# Side-chain chemistry at an antibody interface with TraD

The site considered here on conjugal transfer protein TraD poses a mixed chemical problem. Its largely helical surface places hydrophobic side chains among charged and polar ones, so a binder must cover nonpolar patches without leaving buried charges unpaired. The binder is an antibody Fv, with residues numbered sequentially along each chain.

Target sequence: MTQGHKREIHEKTILGGLIVKAGLKNADRAFLLGALIQASQIPVGTVEHDRLSALGTQAFRAEARARIKP

Starting Fv: VH: EVQLVESGGGLVQPGRSLRLSCTASGFTFSNYIMSWVRQAPGKGLEWVAEIQGFVNPEHTEYAESVKGRFTISRDDSKSIVYLQMNSLRTEDTALYYCTRLKFKGIGWTDEVAEYFDVWGKGTTVTVSS VL: DIQMTQSPSSVSASVGDRVTITCRASQSIDSALNWYQQKPGKAPKLLIYAASTLQSGVPSRFSGSGSGTDFTLTISSLQPEDFASYFCQQYYSHGFTFGGGTKVEME

Here is the predicted structure of the unmutated complex.
């Protein structure tokens, strides 16, 4: 297995983890792709992009703090 | 341009109260966790309190040294964060900074860094007889 | 609370010197450590996050290393604007704890 192939698997795993964190593991795949396409159309630097970023990063924080508590 | 401007500091006697204000501009205030960090004269930095943004607006946290005496609050319509300081003690004497907490993803991991990316100039609180 | 022990408390150095500052955590904090610079009369400024990642706009002469409990900030060739105090800060758990600071001053 090449180094590029190992990196690709890891990157896909991280991205797939976002779907699980969002509670969408069992979502219809067409619905999921459509939601991601809509997100891709929101320009960086806009209020809506910042809002979604705040939502995601605070979810990461909550998960990290749960891992620290045994 | 992102700015934080503190006000409300002053000289007060022990046991009295003081309210600090921090006016934010240049960013979507409600999206951010805001904090207060203080620095006693000639001393290091001490985190004091934080208040979460719209994701969890009721969530506040405090350093043990101020818990029960200080209350952090925010008014998102005015882009202001407050620190109500009751039962002040001489050891509360410090320069109080308003800060913005930033989250940054760390490469291809599920880890997120947290740091204070914007600081005001601070407002001085002196508690003395 | 996670205690952050920073050393040295001060260092006298000349322009061009290599300066090394250390920070030790009372327990493992993985790589959850930031470095700040504070010039006299000014607010702190972030230099490094996640132990080793340079903040945008920070000169490459600054570098950070370490994980677990032992961390190092290095200034490879000290410049006149680098005379300042430096603080580490953990974000691993609640109550963001700062080190006591290291004052870098002109010899």
């Amino acid at each position: 297995m090449t180094q590029g192939h190992k990196r690709e698997i890891h990157e896909k795993t991280i991205l797939g983890g976002l779907i699980v964190k969002a509670g969408l593991k069992n979502a219809d795949r067409a619905f999921l792709l459509g939601a991601l396409i809509q997100a891709s159309q929101i320009p960086v630097g806009t209020v809506e992009h910042d809002r979604l970023s705040a939502l995601g990063t605070q979810a990461f924080r909550a998960e990290a703090r749960a891992r620290i508590k045994p | 341009e992102v700015q934080l401007v503190e006000s409300g500091g002053g000289l007060v006697q022990p046991g009295r109260s003081l309210r600090l204000s921090c006016t934010a501009s240049g960013f979507t205030f409600s999206n951010y966790i805001m904090s207060w960090v203080r620095q006693a004269p000639g001393k290091g930095l001490e985190w004091v309190a934080e208040i979460q943004g719209f994701v969890n607006p009721e969530h506040t946290e405090y350093a043990e040294s101020v818990k029960g005496r200080f209350t952090i609050s925010r008014d998102d319509s005015k882009s202001i964060v407050y620190l109500q300081m009751n039962s002040l003690r001489t050891e509360d004497t410090a320069l109080y900074y308003c800060t913005r907490l930033k989250f940054k993803g760390i490469g291809w991991t599920d880890e997120v860094a947290e740091y204070f990316d914007v600081w005001g100039k601070g407002t001085t609180v002196t508690v003395s007889s | 609370d996670i205690q952050m022990t920073q050393s040295p408390s001060s260092v006298s150095a000349s322009v061009g010197d290599r300066v090394t500052i250390t920070c030790r955590a009372s327990q493992s904090i993985d790589s959850a450590l930031n470095w700040y610079q504070q010039k006299p009369g000014k607010a702190p400024k972030l230099l490094i996050y996640a132990a080793s990642t340079l903040q945008s706009g920070v000169p490459s002469r600054f570098s950070g290393s370490g994980s677990g409990t032992d961390f190092t900030l290095t200034i490879s060739s000290l410049q006149p604007e680098d005379f300042a105090s430096y603080f580490c800060q953990q974000y691993y758990s609640h109550g963001f704890t700062f080190g006591g600071g290291t004052k870098v001053e002109m010899e």

Every structure and outcome here comes from computation, and none from a laboratory measurement. Each round modifies the best design so far, called the parent sequence, and is judged against it.

## The heavy-chain loops along the target helix

In round 1, heavy-chain F103N is predicted to be harmless but no improvement, and the parent sequence stands. The CDR-H3 phenylalanine lies against target T57 and R61, whereas asparagine reaches only T57. Contacts gained elsewhere, by heavy-chain N31 with target R51 and heavy-chain F54 with target L55, may offset the loss.

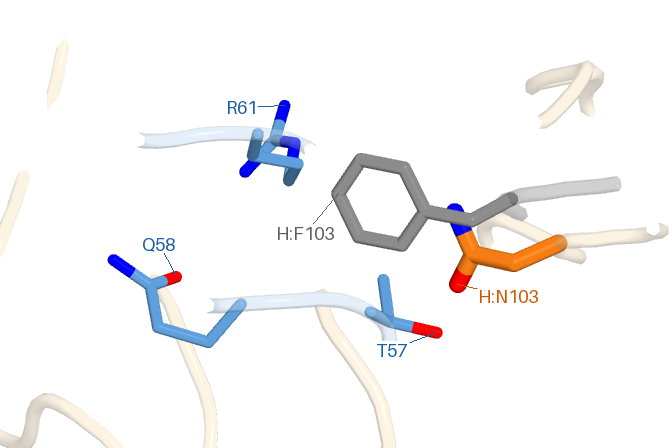
Heavy-chain F103N is shown with the old side chain in gray, the new one in orange, and target T57, Q58 and R61 in blue. In every panel, a dashed line is a polar contact in that particular model; the text follows the consensus of the predictions, so the two can differ.

Round 2 makes heavy-chain G105L, which is computed to be favorable and enters the parent sequence. Glycine at this CDR-H3 position has no lasting contact with TraD, while leucine rests against target F60. Covering an aromatic ring with an aliphatic side chain plausibly accounts for the gain.

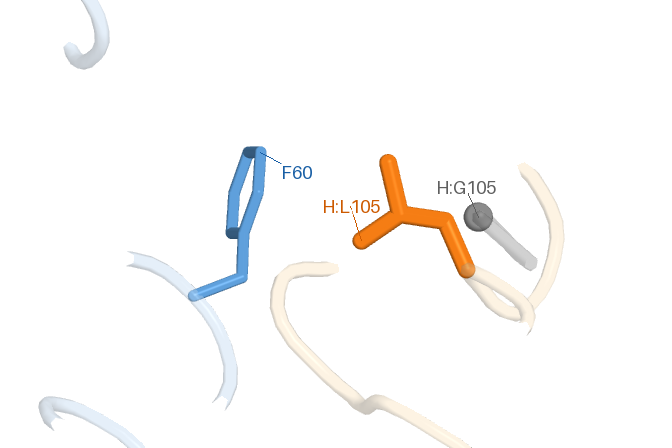
Heavy-chain G105L appears beside target F60.

Heavy-chain F54W, in round 3, scores level with the parent sequence and is not retained. Either aromatic side chain in CDR-H2 lies against target R51, and tryptophan trades a contact with target A54 for one with L55. The larger ring seems to shift the contact without improving it.

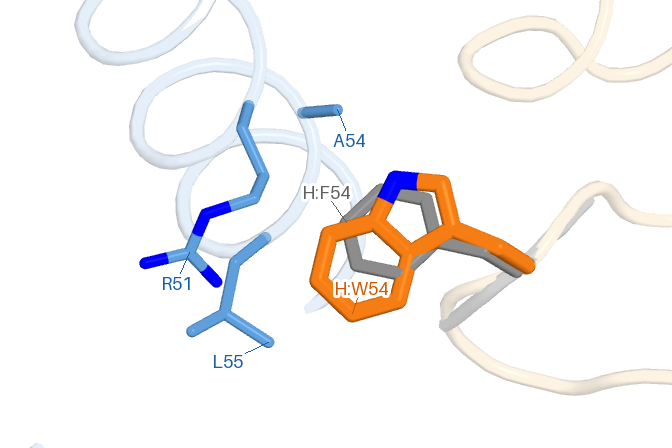
Heavy-chain F54W is shown with target R51, A54 and L55.

Round 4 combines heavy-chain G53F/L105K, and the pair scores far below the parent sequence. Beforehand, G53 in CDR-H2 grazes target Q58 and L105 covers target F60; afterward, the Fv cannot be placed reliably. Phenylalanine may crowd a tight space, or lysine may suit the aromatic patch poorly, but their effects cannot be separated.

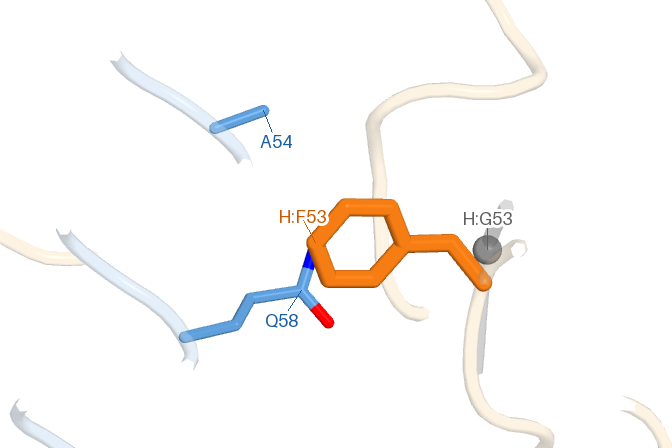
Heavy-chain G53F is overlaid on the earlier design's pose, near target A54 and Q58.

In round 5, heavy-chain D110N is computed to be neutral and is set aside. The CDR-H3 aspartate forms a salt bridge with target K21 but also sits near the like charge of target E63. Asparagine contacts target F60 instead, while heavy-chain I33 loses its contact with target Q58. Removing an attraction and a repulsion together may leave little net change.

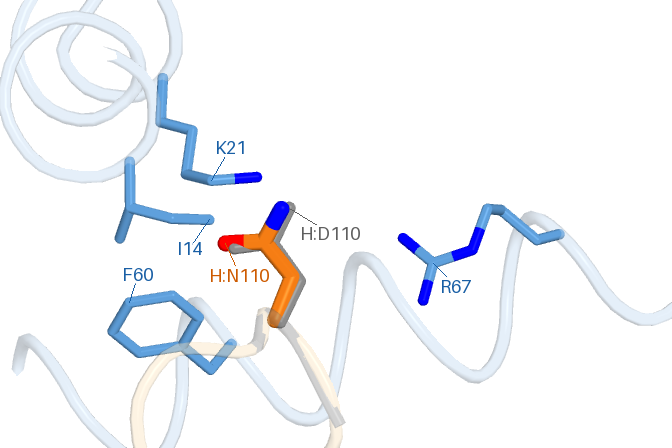
Heavy-chain D110N appears among target I14, K21, F60 and R67.

Heavy-chain N31R/D110T, in round 6, is predicted to be severely harmful. In the parent sequence, N31 of CDR-H1 touches target A54 and makes a backbone hydrogen bond with target Q58, while D110 pairs with target K21. The variant has no dependable bound arrangement. An added arginine might be repelled by this arginine-rich helix, although neither replacement is tested alone.

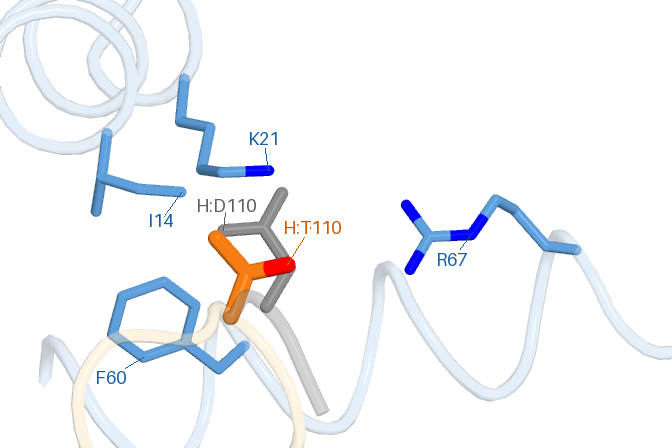
Heavy-chain D110T is shown with target I14, K21, F60 and R67.

## The CDR-H3 tryptophan and the CDR-H2 contacts

Round 7 introduces heavy-chain W108Y, which scores below the parent sequence. Tryptophan lies across target E11, I14 and L15, with a hydrogen bond to E11 and a backbone hydrogen bond to target H10. Tyrosine still touches E11 and I14 but loses L15 and the hydrogen bonds, suggesting that aromatic character alone cannot substitute for the indole.

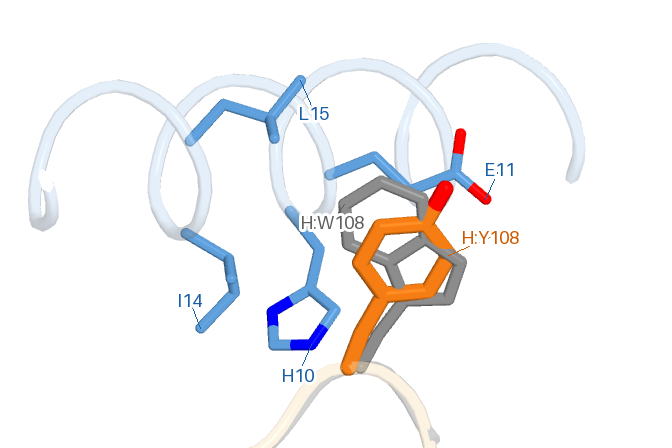
Heavy-chain W108Y appears with target H10, E11, I14 and L15.

In round 8, heavy-chain E50W is computed to be unfavorable. The CDR-H2 glutamate forms a salt bridge with target R61, which tryptophan only brushes. Light-chain S93 gains a backbone hydrogen bond to target R65, but this apparently does not repay the lost charge pair.

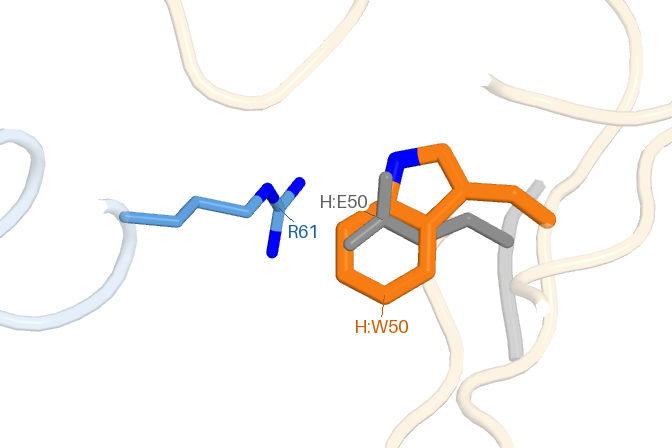
Heavy-chain E50W is shown beside target R61.

Heavy-chain V55S, in round 9, is predicted to be harmless, with no gain to carry forward. Valine in CDR-H2 nestles against target L55 and Q58, whereas serine forms a hydrogen bond with Q58. A polar interaction seems to compensate for the nonpolar contact given up.

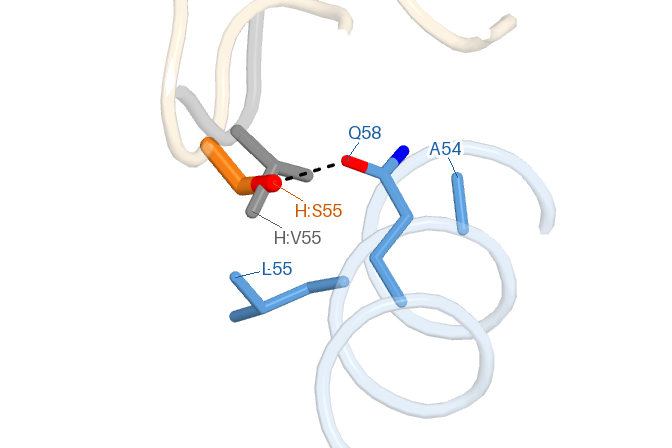
Heavy-chain V55S appears with target A54, L55 and Q58.

Round 10 tests heavy-chain W108N, and the replacement is predicted to be harmful. Of the tryptophan's contacts with target H10, E11, I14 and L15, asparagine keeps only I14. Taken with the tyrosine result, this suggests that the site favors both the breadth of the indole and its hydrogen-bonding geometry.

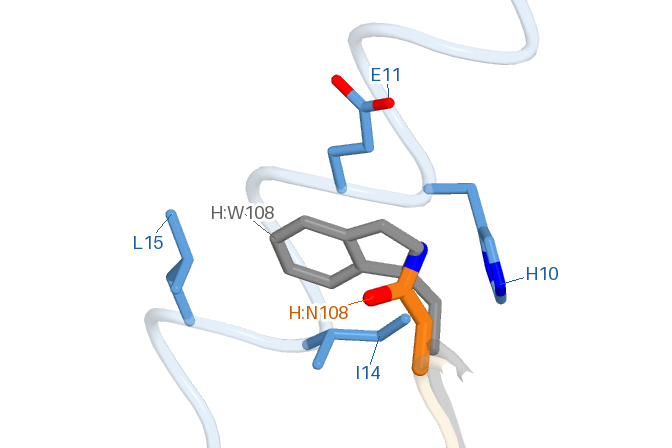
Heavy-chain W108N is shown with target H10, E11, I14 and L15.

## CDR-L3 and the surroundings of target Q58 and R65

In round 11, light-chain H94N scores about the same as the parent sequence, which stays unchanged. The CDR-L3 histidine makes only glancing contact with target R65 in the parent, while asparagine hydrogen-bonds to it. Such a bond may bring little when water can satisfy the same groups.

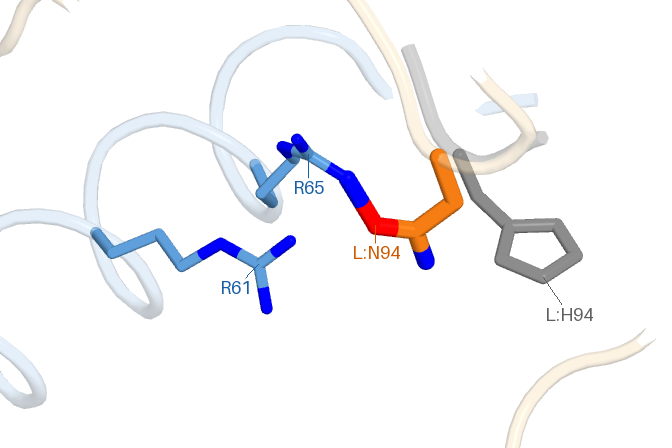
Light-chain H94N appears beside target R61 and R65.

Round 12 joins heavy-chain G53S/light-chain S93Y; the combination is predicted to be helpful, and both replacements enter the parent sequence. Heavy-chain S53 hydrogen-bonds to target Q58, which glycine scarcely reached. In CDR-L3, tyrosine settles against target I68, where serine only skimmed R65 and I68. Each new contact is chemically well matched, but either or both could supply the benefit.

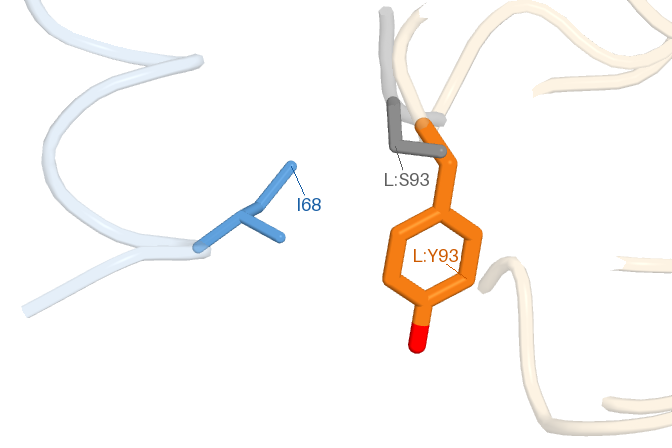
Light-chain S93Y is shown with target I68.

Heavy-chain V55I/E114L, in round 13, is computed to be strongly unfavorable. In the parent sequence, V55 contacts target L55 and Q58, while E114 of CDR-H3 lies along target R61 and forms salt bridges with R61 and R65. No trustworthy complex emerges for the variant. Losing the carboxylate beside these arginines is a plausible cause, though the added bulk of isoleucine may also contribute.

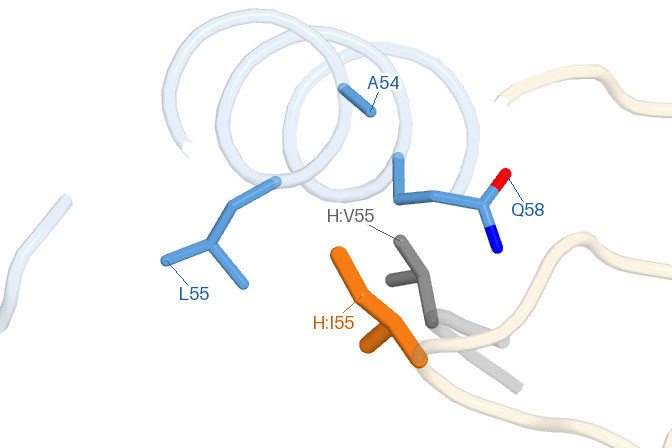
Heavy-chain V55I appears with target A54, L55 and Q58.

In round 14, heavy-chain N31H is predicted to be neutral and is not adopted. Histidine preserves the backbone hydrogen bond to target Q58 and exchanges contact with target A54 for contacts with D50 and R51, including a hydrogen bond to D50. The contacts do not explain why this brings no gain.

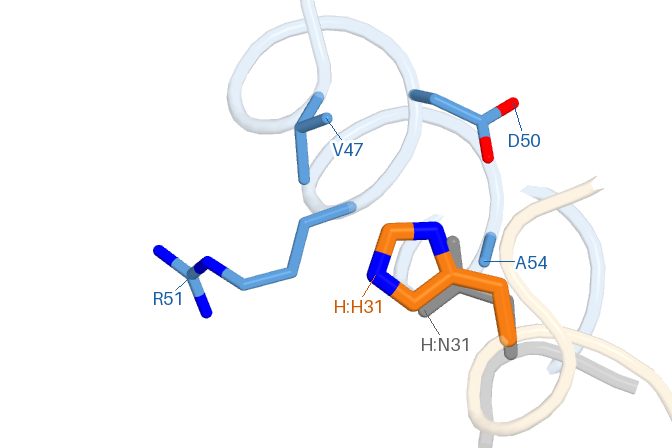
Heavy-chain N31H is shown with target V47, D50, R51 and A54.

## Backbone and side-chain shape in CDR-H3 and CDR-L3

Round 15 makes heavy-chain T109P, which scores far below the parent sequence. Threonine has no persistent target contact, whereas proline touches target I14, and heavy-chain D110 gains a salt bridge with target R67. However, the adjacent heavy-chain W108 loses its hydrogen bonds to target H10 and E11. Proline restricts the backbone and lacks an amide hydrogen, so it probably disturbs the loop shape that positions the tryptophan.

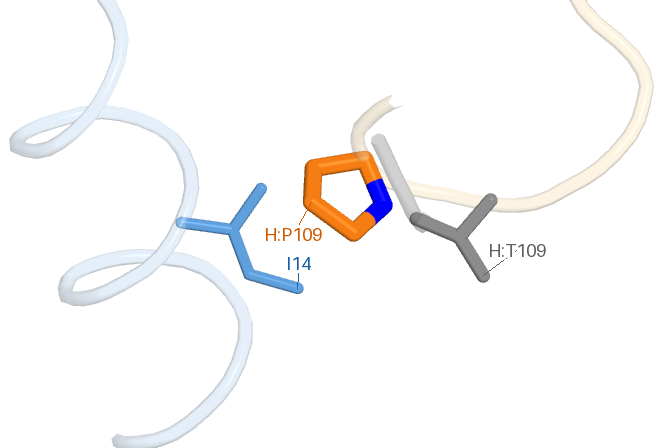
Heavy-chain T109P appears beside target I14.

Heavy-chain F103I, in round 16, scores above the parent sequence and is carried forward. In this background phenylalanine contacts target Q58 and R61, while isoleucine fits against T57 and R61. Since asparagine was neutral in an earlier background, the advantage may come from a compact, branched, nonpolar shape more than from smaller size alone.

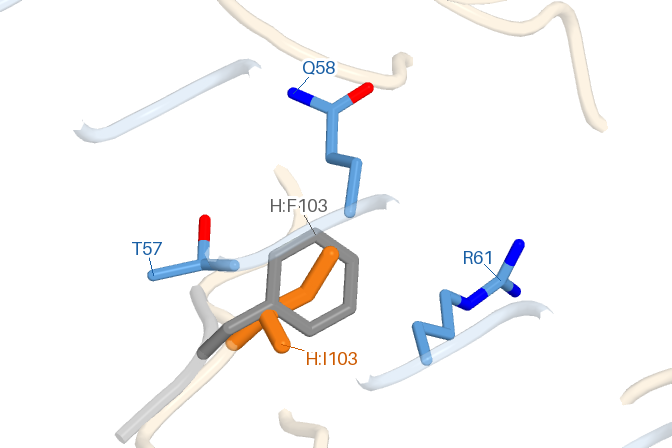
Heavy-chain F103I is shown with target T57, Q58 and R61.

In round 17, light-chain Y91W is computed to make no appreciable difference, so tyrosine remains. Both CDR-L3 side chains lie at the fringe of target R65, which probably leaves the larger ring little surface to engage.

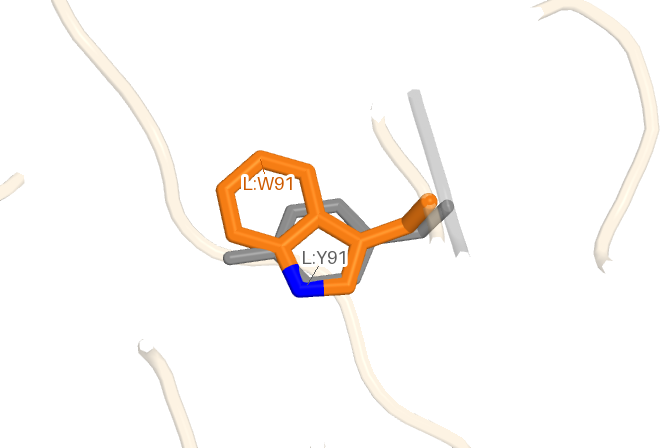
Light-chain Y91W is shown with no target residue near enough to be drawn.

## The interface as a whole

The best design carries heavy-chain G53S/F103I/G105L and light-chain S93Y. It scores far above the starting Fv, and its interface is predicted with confidence.

Final Fv: VH: EVQLVESGGGLVQPGRSLRLSCTASGFTFSNYIMSWVRQAPGKGLEWVAEIQSFVNPEHTEYAESVKGRFTISRDDSKSIVYLQMNSLRTEDTALYYCTRLKIKLIGWTDEVAEYFDVWGKGTTVTVSS VL: DIQMTQSPSSVSASVGDRVTITCRASQSIDSALNWYQQKPGKAPKLLIYAASTLQSGVPSRFSGSGSGTDFTLTISSLQPEDFASYFCQQYYYHGFTFGGGTKVEME

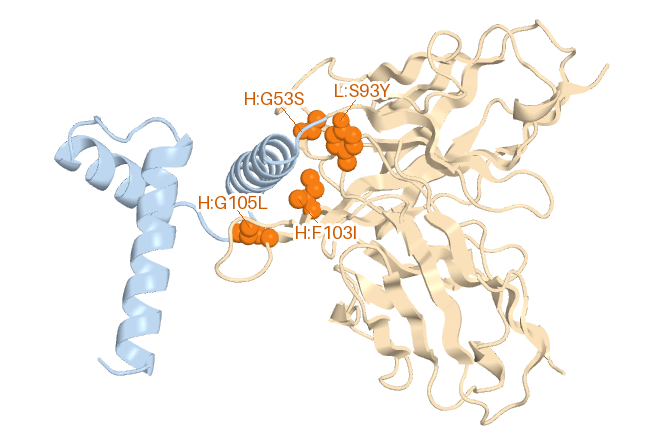
The whole final complex shows the target in pale blue, the binder in pale orange, and the side chains that differ from the start as orange spheres.

The predictions favor tryptophan at heavy-chain 108, spanning target E11, I14 and L15, and acidic partners for the target's arginines. Heavy-chain E50 pairs with target R61, and heavy-chain E114 with R61 and R65, although only the contribution of E50 is tested in isolation. Nonpolar side chains are favored nearby: isoleucine at heavy-chain 103 against target T57 and R61, and leucine at heavy-chain 105 over target F60. A small hydrogen-bonding residue at heavy-chain 53, facing target Q58, and an aromatic one at light-chain 93, against target I68 and P70, are favored as a pair.

Heavy-chain 31, 54, 55 and 110 and light-chain 91 and 94 each tolerate the single replacement tried, without predicted benefit. The predictions argue against shrinking heavy-chain W108, exchanging heavy-chain E50 for a bulky neutral residue, or placing proline at heavy-chain 109. They also disfavor the heavy-chain combinations G53F/L105K, N31R/D110T and V55I/E114L, each of which makes the binder more positive opposite an arginine-rich surface.